The target is a DAGKc domain-containing protein from the Patescibacteria group.

Target sequence: MYYYIYDIFTASKKYQNQLLKIEGLLTEFGIAGKNFKLNVLKNLDDIIDQALANEVTNIIAIGNDQTMSKIANLIVGKNIVMGIIPVGEPNILASAFGIKSAEEAVAIVSARNVLKLDVGKINGEYFILSIESNDGNAVFDFKDYNIKALPSNKAMGVYNININKDEFQSDPGDGIMEAVFKPKKLSWFARLFRKNSLKESSGVSIFPVKKMTIQHKKKPINISIDRQRVLKTPLEIEVLPKKLTMIVGKRRVFK

Starting minibinder: MRRVRLRIVKEAFLLLFSPDGTILQVIEFQPKTDKPVDVEVLVPAPSPANIKVPPDGYDLEIEEV

The two are predicted to dock like this:
């Protein structure tokens, strides 16, 4: 049985035709289920509790990246398969899972190709893709050592799923994430003077991670989480192996 | 990519160079204990980066990946 959870913003008239098309496709594919439209009176926690009580195993998020992150954060470690139908913007998570449109998403949900994914635990929350900062003065702090990158004009991140595959490959199924120092993007003008032999990956350094703390040399800094929210250092990160079960597409950015 | 494994007993530095000798990155490892610490890093290979490690206080192993 399928629970379909529509984020509040999808009630806007501008999505009405798209949602009608999605609902028609769900019926055509034989995967129609119970619809929950979020509002001020209906909270997500109650819907998840109801799904568990009724032994519902499939929850489909209908919305954007924030919609998917909110639902994922409530179901990590639970016996629930999550799917995605992207509506609105941004949809970086859907794209990373190989879902490029709402119409394609219905077919992917119907095919139900399921993977168990690692997630990052960060100060009591969860992230699916990565954490990132353009401030390379971050310190990667491990149990028995710490790591700094010099010069300080680098960028940094910790990656479960790297959407920029040209930099390095990531595997959200091996119980390991990648802590990374990398060069900042060059300006348009500077790229005109670069030779083809110097690739963006040339200054990348990758450290395997199961558990770490991110600190900063001088002050707390803002760290982007899944490109949608911000937390301040220090940040405690732990890899939780195979704690999020997802329906994925064939064209996903990971194996 | 190259996998660089270091066993360090004191502060160590890993320098990554471009083919023209420009330093692309300096990575500082700072132990927290007086016991040897094993550290692993993946860096670009075979070009454009080169690796240079200062000569004491560690053991070094490099593997193509």

All structures here are computed, and each effect on binding is a prediction drawn from the modelled interface rather than a measurement.

## Candidate 1: P44I

P44I is predicted to improve binding. The binder's proline, in strand 4, rests against target S202. Isoleucine instead lies against target V204 and forms backbone hydrogen bonds with G203 and V204. Proline has no backbone NH, so replacing it probably lets the strands pair further. This becomes the working design.

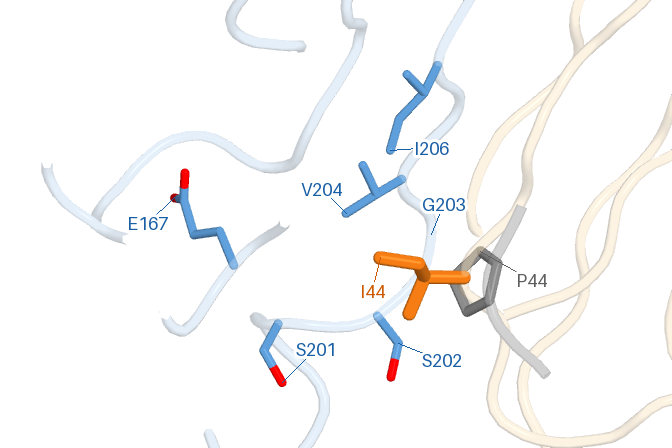
P44I near target S202, G203 and V204, with the old side chain gray, the new one orange and target residues blue. These views use one predicted model apiece and draw its polar contacts as dashes; only those that persist from model to model count as bonds in the text.

## Candidate 2: V43I

V43I, in strand 4, is computed to be neutral. Valine only grazes target V204, while isoleucine reaches S205. Binder L16 and L24 lose contact with target G203, however, and I44 no longer lies against V204, which may cancel the gain. Valine stays.

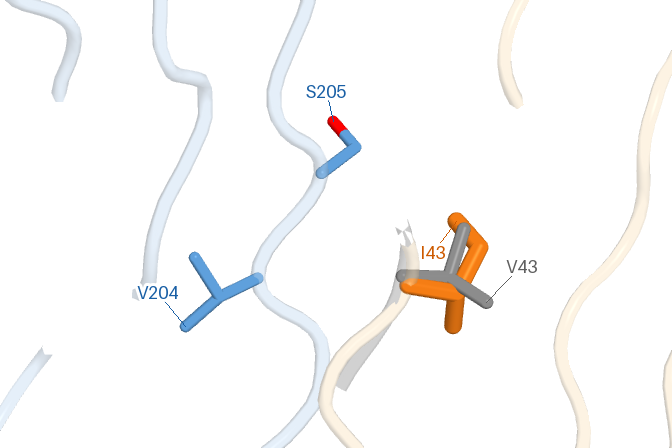
V43I beside target V204 and S205.

## Candidate 3: L24F/V41I/I44V

L24F/V41I/I44V is expected to hurt binding badly. In strand 3, F24 adds contact with target S202 but loses leucine's backbone hydrogen bond to K154. In strand 4, I41 keeps target F207 and loses S205, while V44 retains only the backbone bond to V204. Binder Q25 also loses its contacts with target K154 and G203. No single substitution can be blamed, and all are dropped.

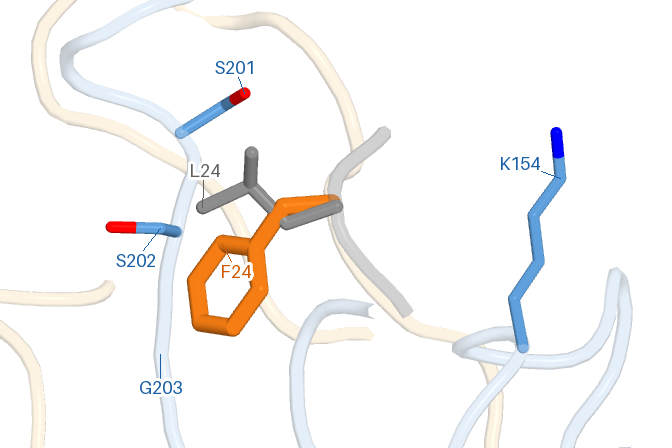
L24F with target K154, S201, S202 and G203.

## Candidate 4: P31I

P31I, in strand 3, is computed to be strongly unfavorable and is discarded. Proline lightly brushes target D144 and Y145, whereas isoleucine meets I147. These contacts do not explain the decline.

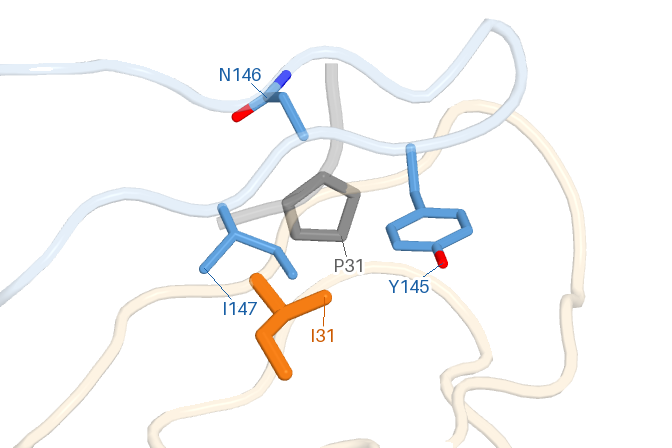
P31I near target Y145, N146 and I147, with the old binder superimposed on the new pose.

## Candidate 5: L16M/D38I/V39Y

Together, L16M/D38I/V39Y are predicted to impair binding severely. M16, in strand 2, touches target G203 as leucine does. In strand 4, I38 loses aspartate's faint contact with target Y145, and Y39 reaches I147 and F207 as well as Y145. Tyrosine may be too bulky here, though its effect is not isolated. The working design stands.

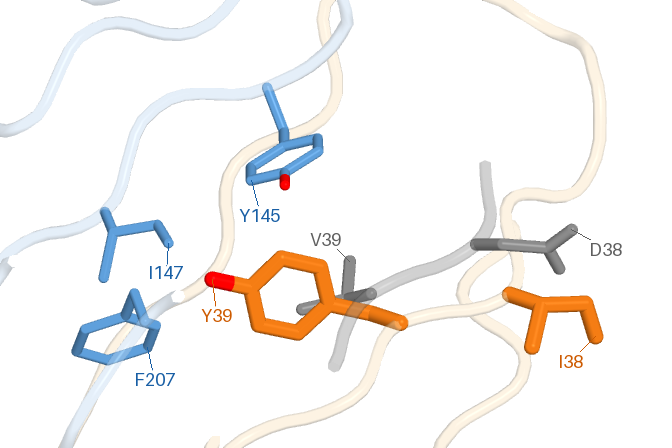
V39Y and D38I with target Y145, I147 and F207.

## Candidate 6: V26W/F29M/P46L

V26W/F29M/P46L is expected to make little difference. In strand 3, W26 keeps valine's backbone bond and packing with target L150, while M29 holds I147 but loses F207. In a loop, L46 gives up proline's marginal contact with target S202. New contacts from binder Q25 and I27 to target F181 may offset the losses. Nothing carries forward.

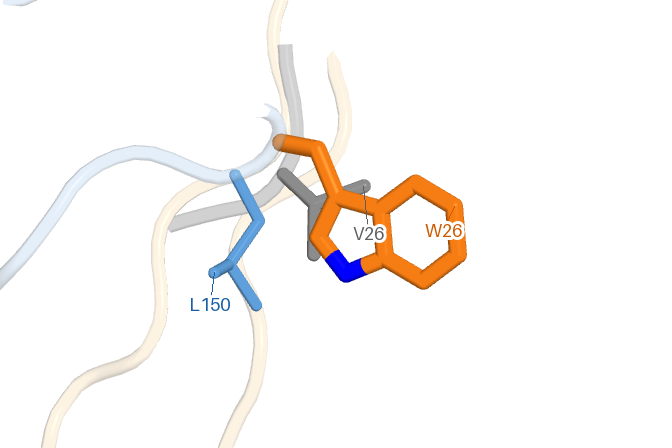
V26W beside target L150.

## Candidate 7: V26T/I27V/E28R

The strand 3 set V26T/I27V/E28R is computed to be roughly neutral and is not kept. T26 preserves the contacts with target L150, and V27 keeps F207 but loses S205. R28 brings a positive charge close to target K148 yet retains its backbone bond there. The intact backbone pairing may explain the tolerance.

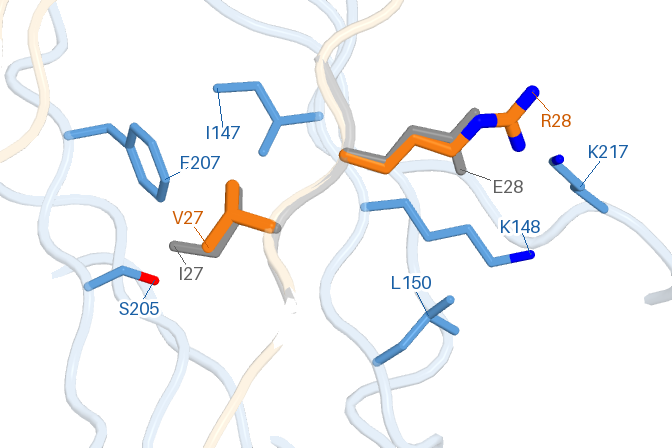
E28R and I27V with target K148, L150, S205 and F207.

## Candidate 8: Q25D/D38Y/L42R

Q25D/D38Y/L42R is computed to be favorable. In strand 3, D25 trades glutamine's hydrogen bonds to target F181, G203 and S205 for a salt bridge with K154. In strand 4, R42 keeps the backbone bond to target I206, lies against that residue and adds a salt bridge with E178. Y38, like aspartate, only skims target Y145. The complementary charges are the likely cause, although neither is tested alone. All three substitutions enter the working design.

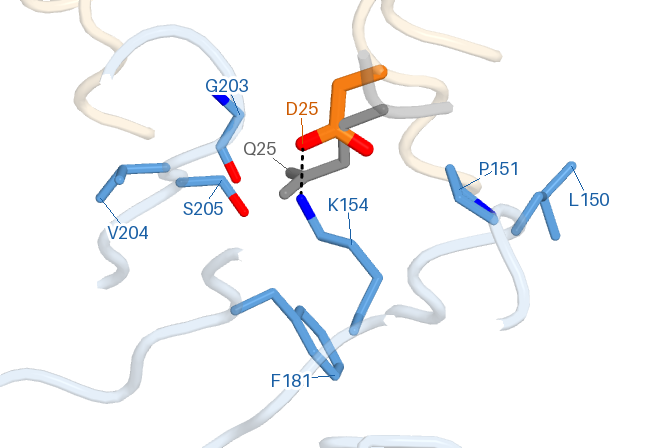
Q25D among target K154, F181, G203 and S205.

## Candidate 9: Q30V

Q30V is predicted to leave binding about the same. Either residue in this strand 3 position pairs with target N146 through the backbone, suggesting that the side chain matters little. A new salt bridge between binder E28 and target K148 brings no net gain, and glutamine stays.

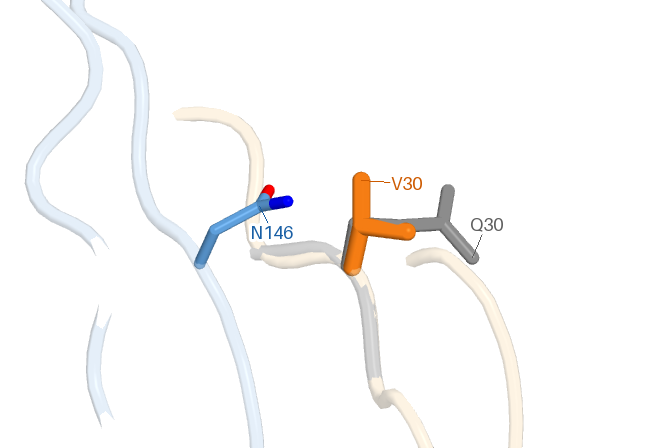
Q30V beside target N146.

## Candidate 10: V26E/Q30T/V43I

V26E/Q30T/V43I is expected to hurt binding. E26 and T30 preserve strand 3's backbone bonds to target L150 and N146. In strand 4, V43 now sits against target S205, which I43 only grazes. Binder M1, I27 and E40 also lose contact with target I206, S205 and P208, respectively, suggesting a looser fit along that strand. The set is dropped.

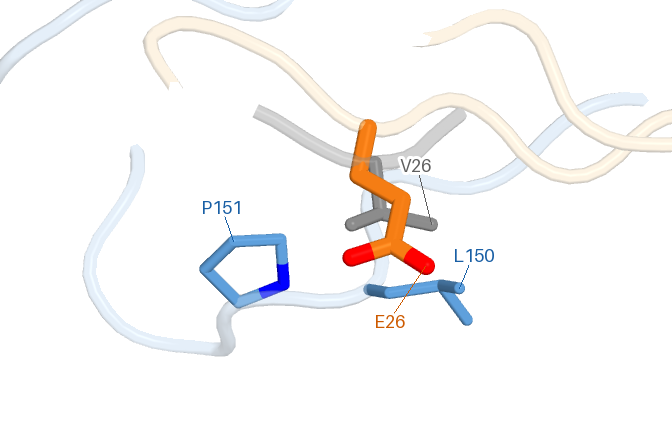
V26E with target L150 and P151.

## Candidate 11: F13W/D25H/T33R

The combination F13W/D25H/T33R is predicted to impair binding and is set aside. W13, in strand 2, loses phenylalanine's contact with target L150. H25 hydrogen bonds to target K154, G203 and S205 but gives up the K154 salt bridge. Loop residue R33 turns a slight contact with target D144 into a salt bridge. The losses at positions 13 and 25 may outweigh these additions.

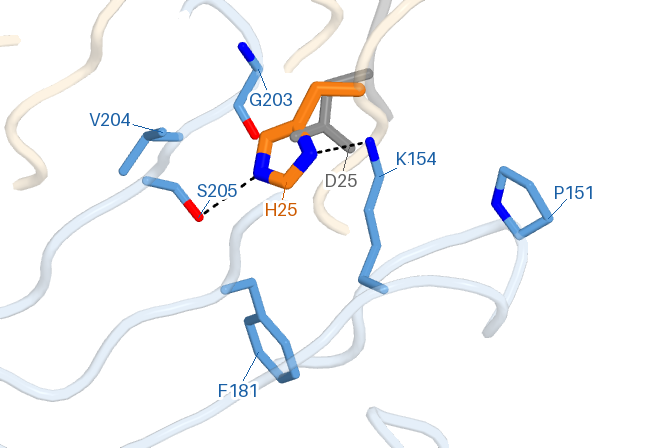
D25H among target K154, F181, G203, V204 and S205.

## Candidate 12: L16H

In strand 2, L16H is computed to be unfavorable. Histidine meets target G203 more fully than leucine does, but binder M1 loses target I206 and binder V43 loses S205. A polar ring may suit this spot poorly, though the contacts leave the cause unclear. Leucine remains.

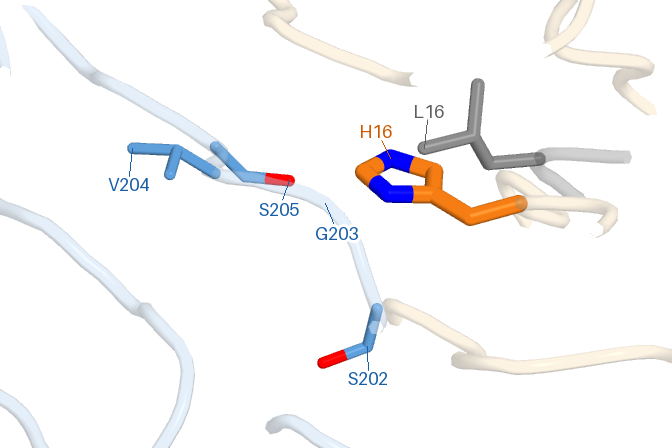
L16H near target S202, G203, V204 and S205.

## Candidate 13: S18A/D25N/R42M

S18A/D25N/R42M is predicted to impair binding. Loop residue 18 shifts from target K199 to L198. N25 still touches target K154 and M42 keeps the backbone bond to I206, but these neutral side chains lose the salt bridges to K154 and E178. This supports a role for the charges without separating them from S18A. The working design is unchanged.

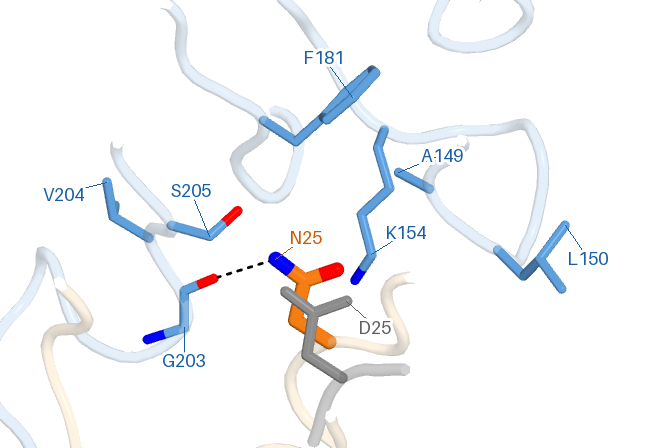
D25N with target K154, F181, G203 and S205.

## Candidate 14: F29D/Q30E/K32F

F29D/Q30E/K32F is computed to be highly unfavorable and is discarded. The binder cannot be placed reliably, so its new contacts are unknown. In the working design, F29 covers target I147 and F207, and Q30 pairs with N146. Loop residue K32 forms a salt bridge with target D141 and hydrogen bonds to the F142 and D144 backbone. Putting a charge on a hydrophobic patch and removing the lysine are both plausible causes.

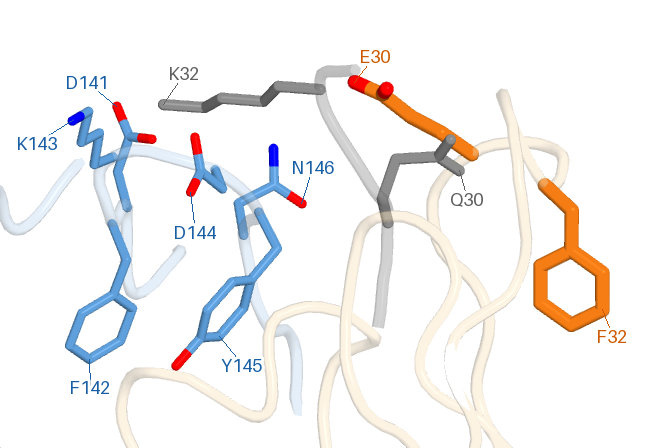
K32F and Q30E near target D141 through N146, with the variant superimposed on the earlier design's pose.

## Candidate 15: T22N

The loop substitution T22N is expected to hurt binding and is not adopted. Neither residue makes lasting contact with the target. Binder M1 and E40 lose target I206 and P208 while binder D25 and I44 gain hydrogen bonds, leaving no clear explanation.

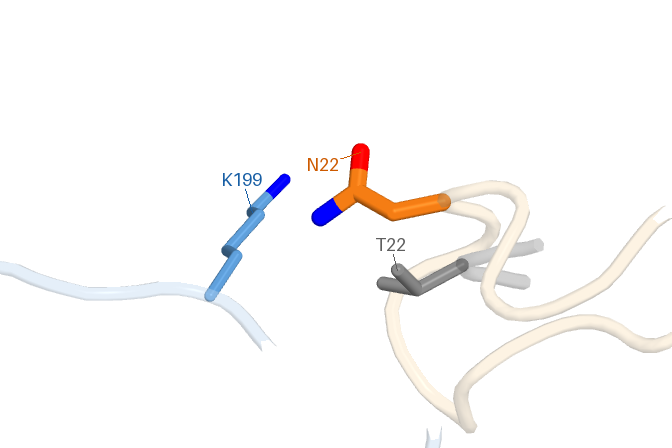
T22N shown with target K199.

## Candidate 16: V37F

V37F, in strand 4, is predicted to impair binding. Valine rests against target D144 and Y145, while phenylalanine keeps only Y145. Binder M1, E40 and V43 lose their contacts too, so the larger ring may shift the strand. Valine stays.

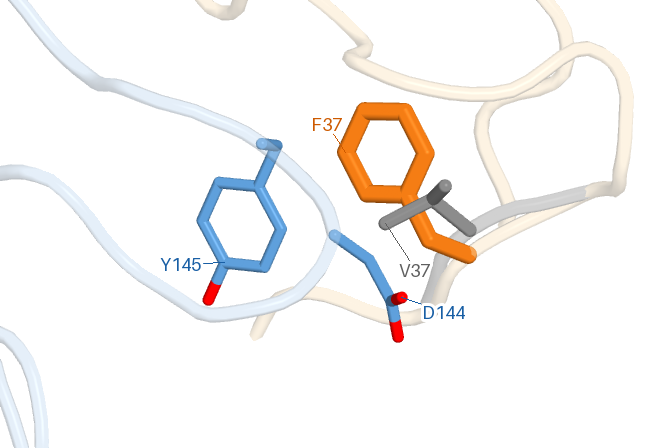
V37F beside target D144 and Y145.

## Final design

The best design is candidate 8, which carries Q25D/D38Y/L42R/P44I. It is predicted to bind far better than the starting design, and its interface is modelled with confidence.

Final sequence: MRRVRLRIVKEAFLLLFSPDGTILDVIEFQPKTDKPVYVEVRVIAPSPANIKVPPDGYDLEIEEV

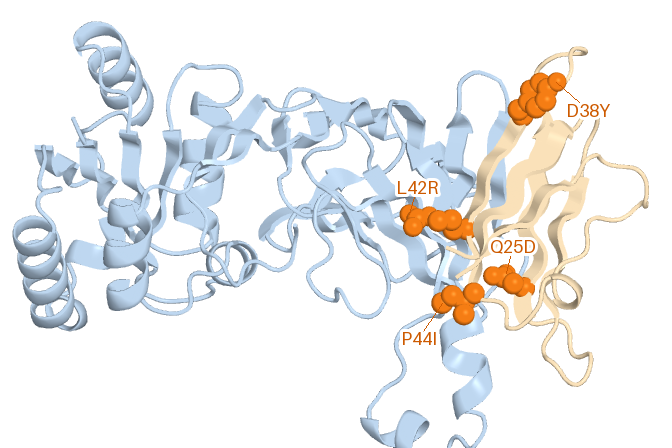
The final complex, with the target pale blue, the binder pale orange and side chains that differ from the start as orange spheres.

## What the target wants

The predictions favor a binder that pairs its backbone with the target along both strands 3 and 4. Binder positions 26, 28 and 30 pair with target L150, K148 and N146, and each accepts some side-chain variation. Position 42 pairs with target I206. At position 44, next to target V204, isoleucine is favored over proline, the only gain traced to a single substitution.

Between these strands, the favored side chains are hydrophobic: binder I27 against target A149 and S205, F29 against I147 and F207, and compact valines at 37, 39 and 41 along Y145 and F207. Around them, the predictions favor matched charges, with binder D25 facing target K154, R42 facing E178 and K32 facing D141, although that evidence comes from combined substitutions.

They disfavor sets that remove those charges, put an acid at 29 or place a large ring at 39, as well as the individual substitutions L16H, T22N, P31I and V37F. Extra contacts at one position are a poor guide to predicted binding, especially when others are lost elsewhere.